The target is a DUF3553 domain-containing protein from Phyllobacterium.

Target sequence: MEQPDLVSKYRASLKQGDAVKILTREPSENIPDSSDWKQAKVVSSSEQALTVIYVDGGQEVIPWNSGRICTSITS

Starting binder: NGGGGGESDDAIIRRIRNLLMRFLRKYRKYFSSRGMRRVERALERAVRERTESALENVRRALEEALEDQPEALEMANWLWVVMRRLFRRLRQ

Computed backbone of the complex, before any changes:
């Protein structure tokens, strides 16, 4: 069974080129601060994961249920 | 209460509760009083019942309370992943 996350309702609105932020470390009990997030853009998506490209050109595939994806541009 | 031998389920539940309470404090300005109270009540129920269904109600309460607050909602997604991970350590 798919594990729901709080961004699943926004998942369908993500398009190639959209700005996202990716947590640079594995989620822990320490609430992340702004320096823990790395700026990226959406390359593509699948049912399981989001593919992003960072400013330096590196790409990564990030599982939706990883807790590493921030789809808001506000921070 | 002696649910888990040497590893205490009570300790895990306390960590979940403390984590959510720290989140509510840090992001207090994004919550209405009603929204915060609903999250707190869902948490109290989850602490008491310790079921996946009760924990899902915490997630739903967070989503509803923050639906118009995308910055806080994104951070609540991180919070949810961590709480879920802790919850899965329960003997159940």
């Amino acid at each position: 069974m798919e594990q729901p996350d709080l961004v699943s309702k926004y998942r369908a609105s993500l398009k190639q080129g959209d700005a996202v932020k990716i947590l640079t470390r594995e989620p822990s009990e320490n609430i992340p601060d702004s320096s823990d997030w790395k700026q990226a853009k959406v390359v593509s998506s699948s049912e399981q994961a989001l593919t992003v490209i960072y400013v330096d050109g590196g790409q990564e595939v990030i599982p939706w249920n990883s807790g590493r994806i921030c789809t808001s541009i506000t921070s | 209460n002696g649910g888990g031998g040497g590893e205490s389920d009570d300790a895990i539940i306390r960590r979940i509760r403390n984590l959510l309470m720290r989140f509510l404090r840090k992001y207090r300005k994004y919550f209405s009083s009603r929204g915060m109270r609903r999250v707190e009540r869902a948490l109290e129920r989850a602490v008491r019942e310790r079921t996946e269904s009760a924990l899902e109600n915490v997630r739903r309460a967070l989503e509803e309370a923050l639906e118009d607050q995308p910055e806080a909602l994104e951070m609540a997604n991180w919070l949810w992943v961590v709480m879920r991970r802790l919850f899965r350590r329960l003997r159940q």

All structures and binding effects here are model predictions, and experiments could tell a different story.

## Round 1

Q69H, L73M and N77Q went into the starting binder, which had no reliable placement on the target. The predicted affinity they conferred roughly equalled the original's, so the start remained the working design. Binder Q77 lay against target L6 and hydrogen-bonded to target R11 and the W64 backbone, M73 grazed target L6 and V7, and H69 found no lasting partner. These contacts apparently added little.

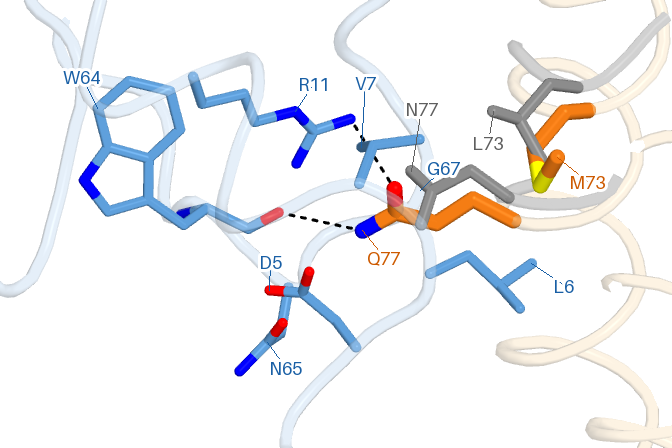
N77Q and L73M near target L6, V7, R11 and W64, with old side chains gray, new ones orange and target residues blue. These views use one predicted model apiece and draw its polar contacts as dashes; the description keeps to bonds found in a majority of the models.

## Round 2

Where E63L replaced an acid in helix 3 of the still unplaced binder, predicted affinity was preserved. The binding mode stayed uncertain, and the mutation was dropped.

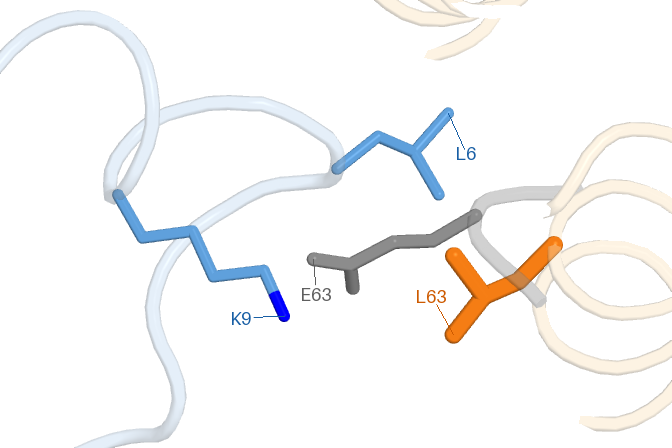
E63L near target L6 and K9.

## Round 3

L19N in helix 1 came with E74K and M75G in helix 4, all at sites without established contacts. The result was a decline in predicted binding, with no dependable pose to explain it. Glycine may have destabilized helix 4.

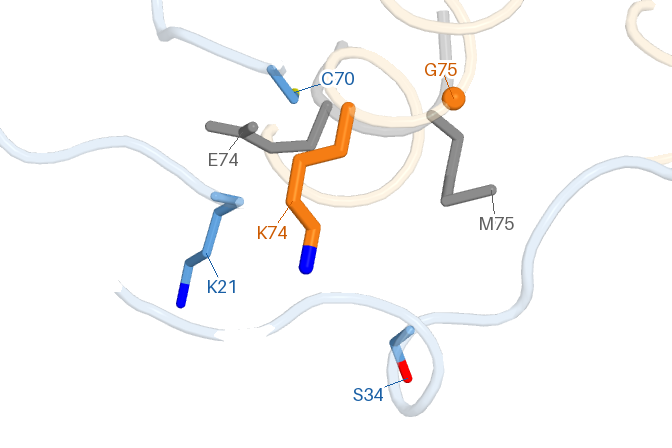
E74K and M75G near target K21, S34 and C70, with the old binder overlaid on the new pose.

## Round 4

P70Q, E74F and W78L all altered helix 4, whose partners were still unknown. The predicted affinity trailed the working design's. Docking remained unresolved, so no contact accounted for the loss.

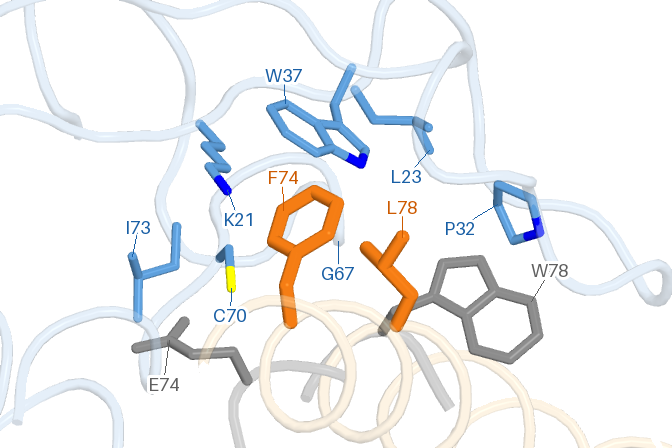
W78L and E74F near target L23, P32, W37 and C70.

## Round 5

With R15M, L19E and E63L, again at sites with no known partners, modelled affinity slipped and the pose stayed uncertain. E63L alone had been neutral, which cast suspicion on the helix 1 pair.

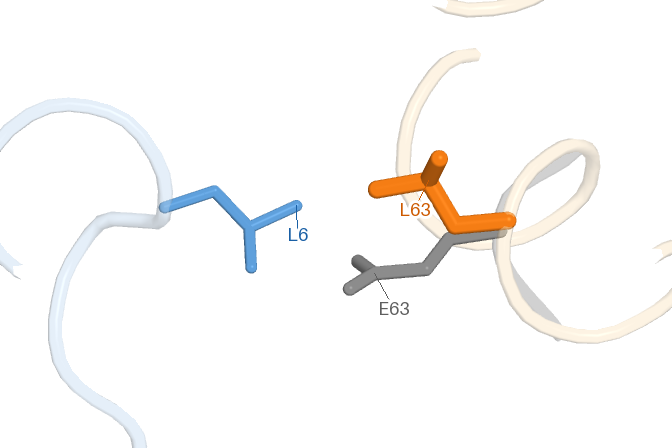
E63L near target L6, with the old binder overlaid on the new pose.

## Round 6

Y27L, E74A and W78F changed one residue in helix 1 and two in helix 4 of the unplaced start. They brought an improvement in predicted binding and became the working design.

The binder now docked convincingly. Its F78 nestled against target L23, P27, I31 and P32, and A74 against target C70, while L27 made no consistent contact. Plausibly, phenylalanine suited that nonpolar patch and alanine let the helix approach closely, though neither was tested alone.

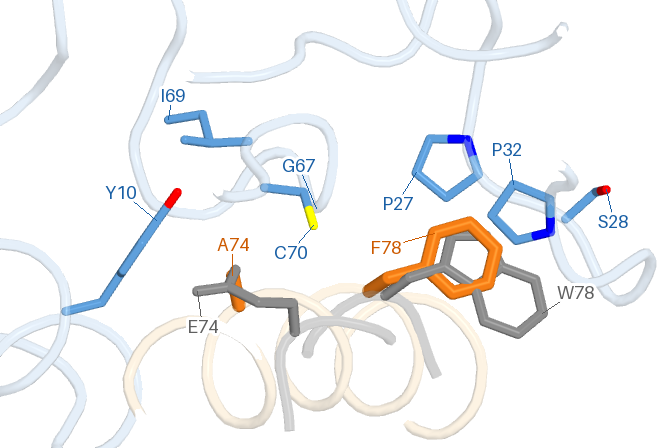
W78F and E74A near target P27, P32 and C70.

## Round 7

The mutations were L19A, E63D and R85F. Binder L19 had rested on target E29 and E63 on target L6, while R85 had a salt bridge to target E26 and a hydrogen bond to the P27 backbone. Predicted affinity fell far behind the working design's, and the pose became unreliable. Phenylalanine could supply neither of arginine's polar interactions, and the two shorter side chains may also have cost packing.

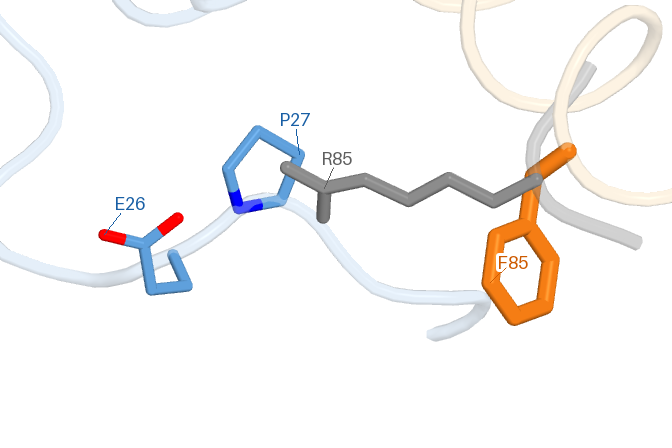
R85F near target E26 and P27, with the variant overlaid on the earlier pose.

## Round 8

Q69H changed a binder loop residue with no persistent target contact. Predicted affinity held steady, and the mutation was not kept. Binder M75 picked up target I73, but H69 itself stayed unengaged, probably explaining the indifference.

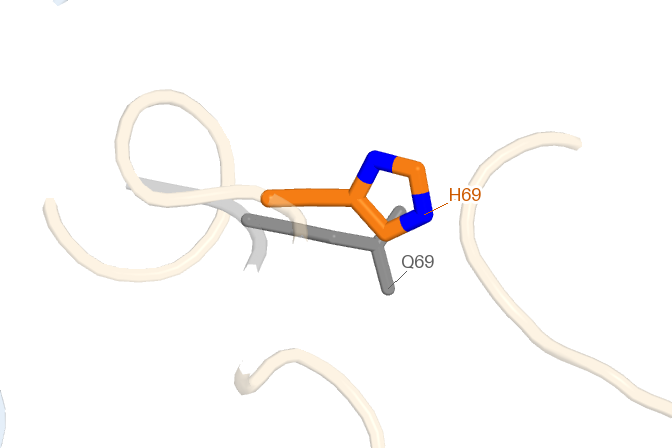
Q69H, with no target residue close enough to draw.

## Round 9

R15H, E71S and L73N replaced the binder's salt-bridge partner for target E29 and two residues that brushed the target, E71 at C70 and T71, and L73 at L6 and K9. A steep decline in predicted binding followed, with no trustworthy pose. Histidine, shorter and mostly uncharged, probably could not sustain the bridge, though all three mutations were suspects.

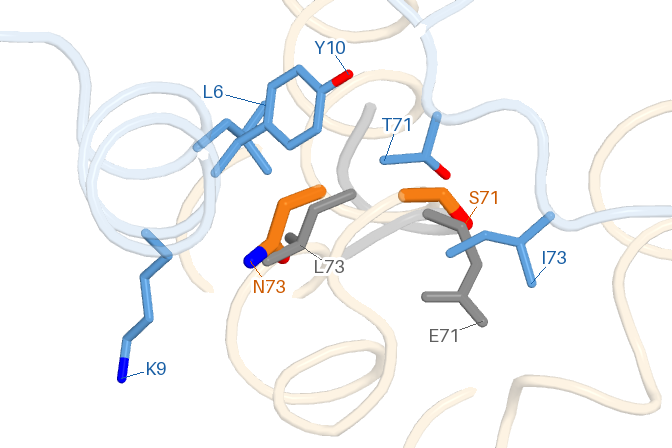
L73N and E71S near target L6, K9 and T71, with the variant overlaid on the earlier pose.

## Round 10

Next came R59M, L73Q and V82Y. Binder R59 had leaned on target L6, L73 had grazed target L6 and K9, and V82 had sat against target P27, S28 and E29. The predicted affinity lagged far behind the working design's, and the docking became doubtful. Tyrosine may have crowded that target loop, but its effect was not isolated.

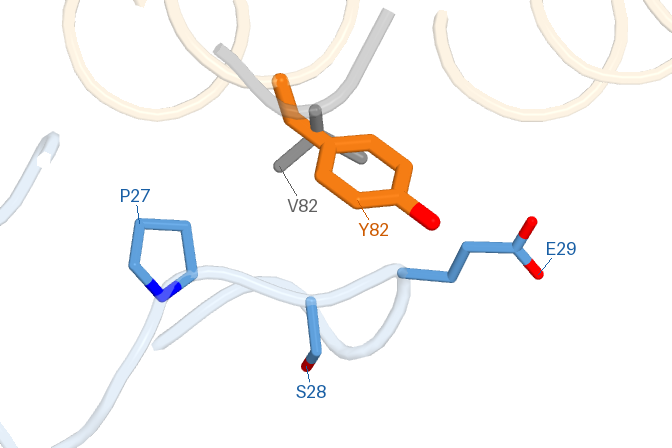
V82Y near target P27, S28 and E29.

## Round 11

Y30H, Q69H and N77Q altered two binder residues without stable contacts, plus N77, which had hydrogen-bonded to the target W64 backbone. Predicted affinity climbed, and all three joined the working design.

Neither histidine engaged the target, and Q77 only skimmed target V7 and G67. Binder R59 lost target L6, and M75 lost target W37, so the contacts did not explain the gain. Glutamine does favor helices more than asparagine, but N77Q had brought no evident benefit in round 1's mixture.

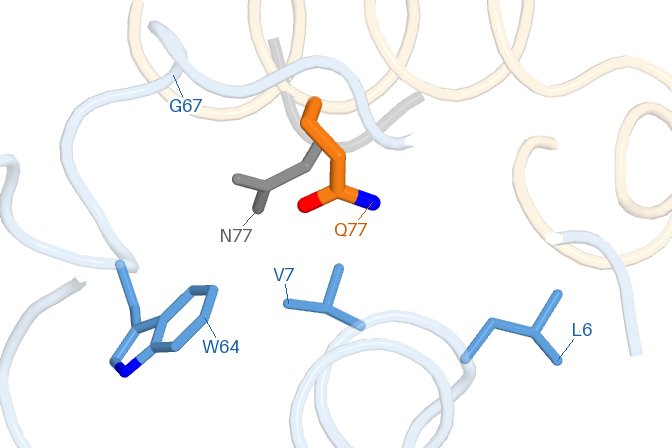
N77Q near target L6, V7, W64 and G67.

## Round 12

M75L swapped the binder methionine lying against target P32. It gave a large improvement in predicted binding and was carried forward.

L75 still touched target P32, and the differences appeared elsewhere. Binder E67 gained a backbone-to-backbone hydrogen bond with target S75, and L73 gained packing against target T74 and S75, while E63 left target L6. The less flexible leucine may have seated helix 4 so that the target's C-terminal tail could settle alongside.

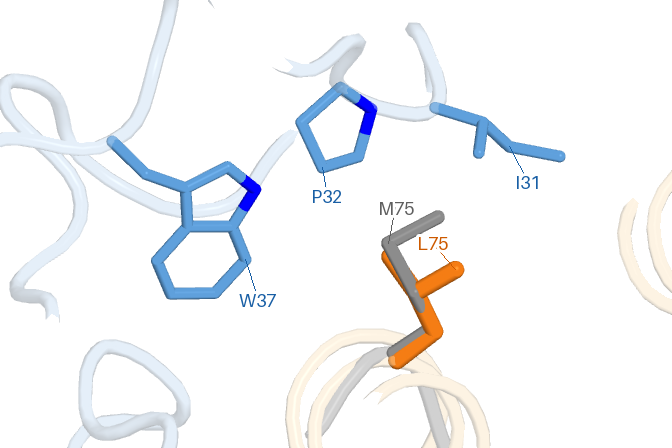
M75L near target I31, P32 and W37.

## Round 13

L73Q, now alone, replaced the binder leucine that contacted target L6, T74 and S75. Its predicted affinity fell well short of the working design's. Q73 kept only target L6, and binder E67 lost its bond to target S75. A nonpolar side chain here seemed to help hold the tail, consistent with the polar replacements in rounds 9 and 10 and with round 1's neutral set containing methionine.

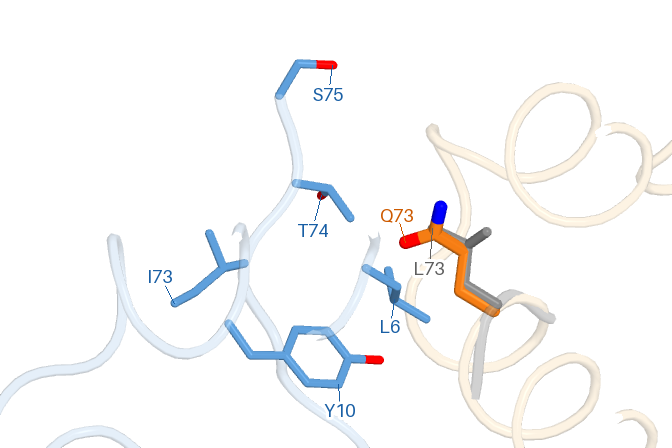
L73Q near target L6, I73, T74 and S75.

## Round 14

F23D, V82I and L86F were combined. Binder F23 had lightly touched target I31 and L86 target E29, while V82 fitted against target P27, S28 and E29. Modelled affinity plunged, leaving no credible pose. Aspartate may have disturbed the binder's helix packing, or extra bulk at 82 may have crowded the target loop, as suspected for tyrosine.

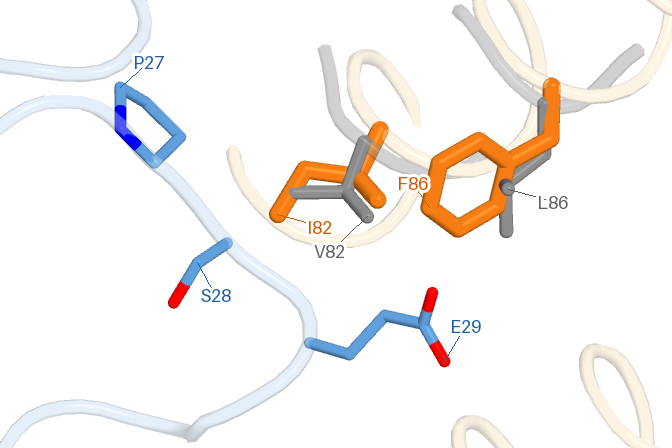
V82I and L86F near target P27, S28 and E29, with the variant overlaid on the earlier pose.

## Round 15

E71N replaced the binder glutamate that by now formed a salt bridge with target K21. The result was a sharp decline in predicted binding. N71 still hydrogen-bonded to target K21, and binder E63 regained target L6, but E67 and L73 lost their hold on the target's tail. A shorter, neutral partner was apparently no substitute for the charge pair, which also fit E71S in round 9.

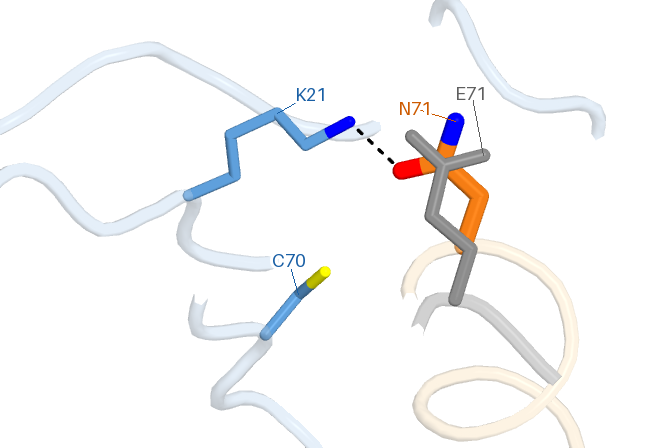
E71N near target K21 and C70.

## Round 16

R22E, E52I and V81K came together. Binder R22 had hydrogen-bonded to the target E29 backbone, V81 had rested on target P27, and E52 had no regular partner. Predicted affinity trailed the working design's by a wide margin, and the placement became uncertain. Glutamate at 22 probably repelled target E29, and lysine at 81 may have put a charge against proline's nonpolar ring.

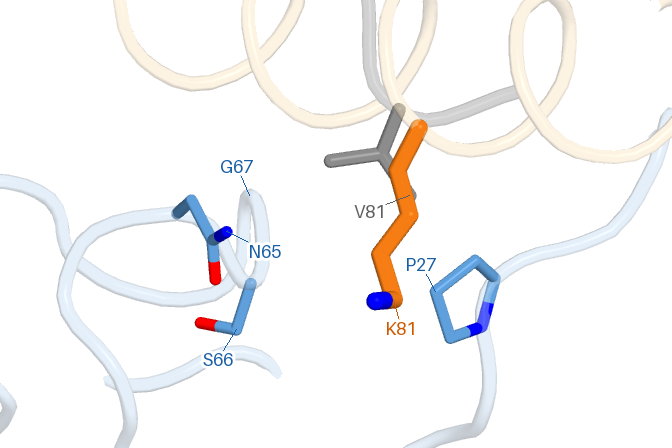
V81K near target P27, N65, S66 and G67.

## Round 17

The mutations were E56W, F78Q and R88F. Binder E56 had grazed target E2, R88 had no lasting contact, and F78 had covered target L23, P27, S28, I31 and P32. Computed affinity dropped heavily, and no convincing pose remained. Trading the central aromatic ring for a polar amide was the likeliest cause, though it was not tested separately.

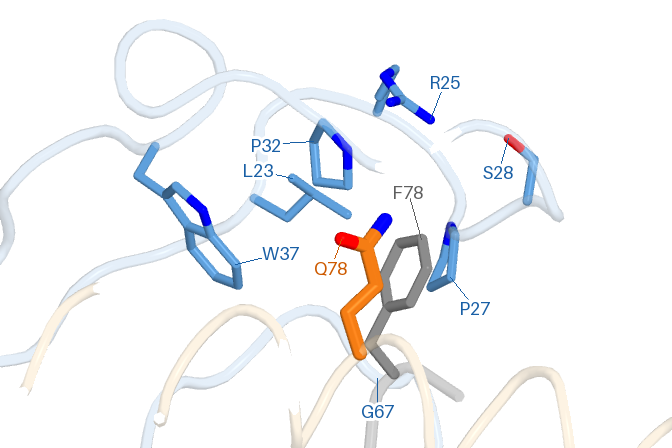
F78Q near target L23, P27, P32 and W37.

## The resulting design

The best design came from round 12 and carried Y27L, Y30H, Q69H, E74A, M75L, N77Q and W78F. It had a confidently modelled interface and was predicted to bind far better than the start.

Final binder: NGGGGGESDDAIIRRIRNLLMRFLRKLRKHFSSRGMRRVERALERAVRERTESALENVRRALEEALEDHPEALALAQFLWVVMRRLFRRLRQ

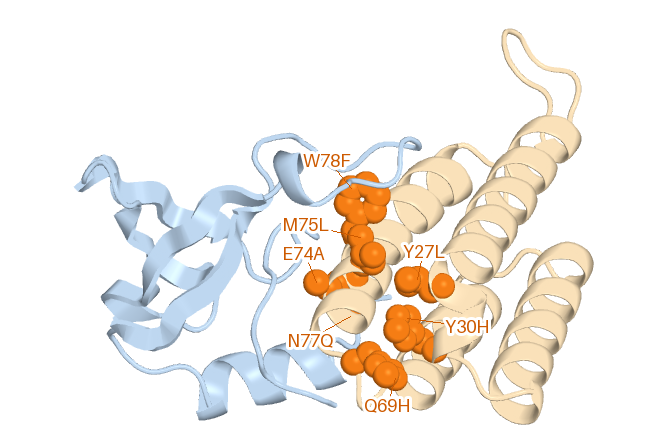
The whole final complex, with the target pale blue, the binder pale orange and the mutated side chains as orange spheres.

The predictions favored a largely nonpolar face on binder helix 4: phenylalanine at 78 against target L23, P27, I31 and P32, alanine at 74 against target C70, and compact valines at 81 and 82 against target P27. Single mutations gave the firmest evidence, supporting leucine at 75 against target P32, leucine at 73 against target L6 and the tail, and glutamate at 71 opposite target K21.

Around that face, the modelled interface used binder R15, L19 and R22 at target E29, R85 at the target P27 backbone, and the E67 backbone at target S75. The predictions argued against polar residues at 73 and against losing the charge at 71. More tentatively, since these mutations came in groups, they disfavored a polar residue at 78, a charge at 81, extra bulk at 74 or 82, and removing the arginines that faced the target's acidic loop.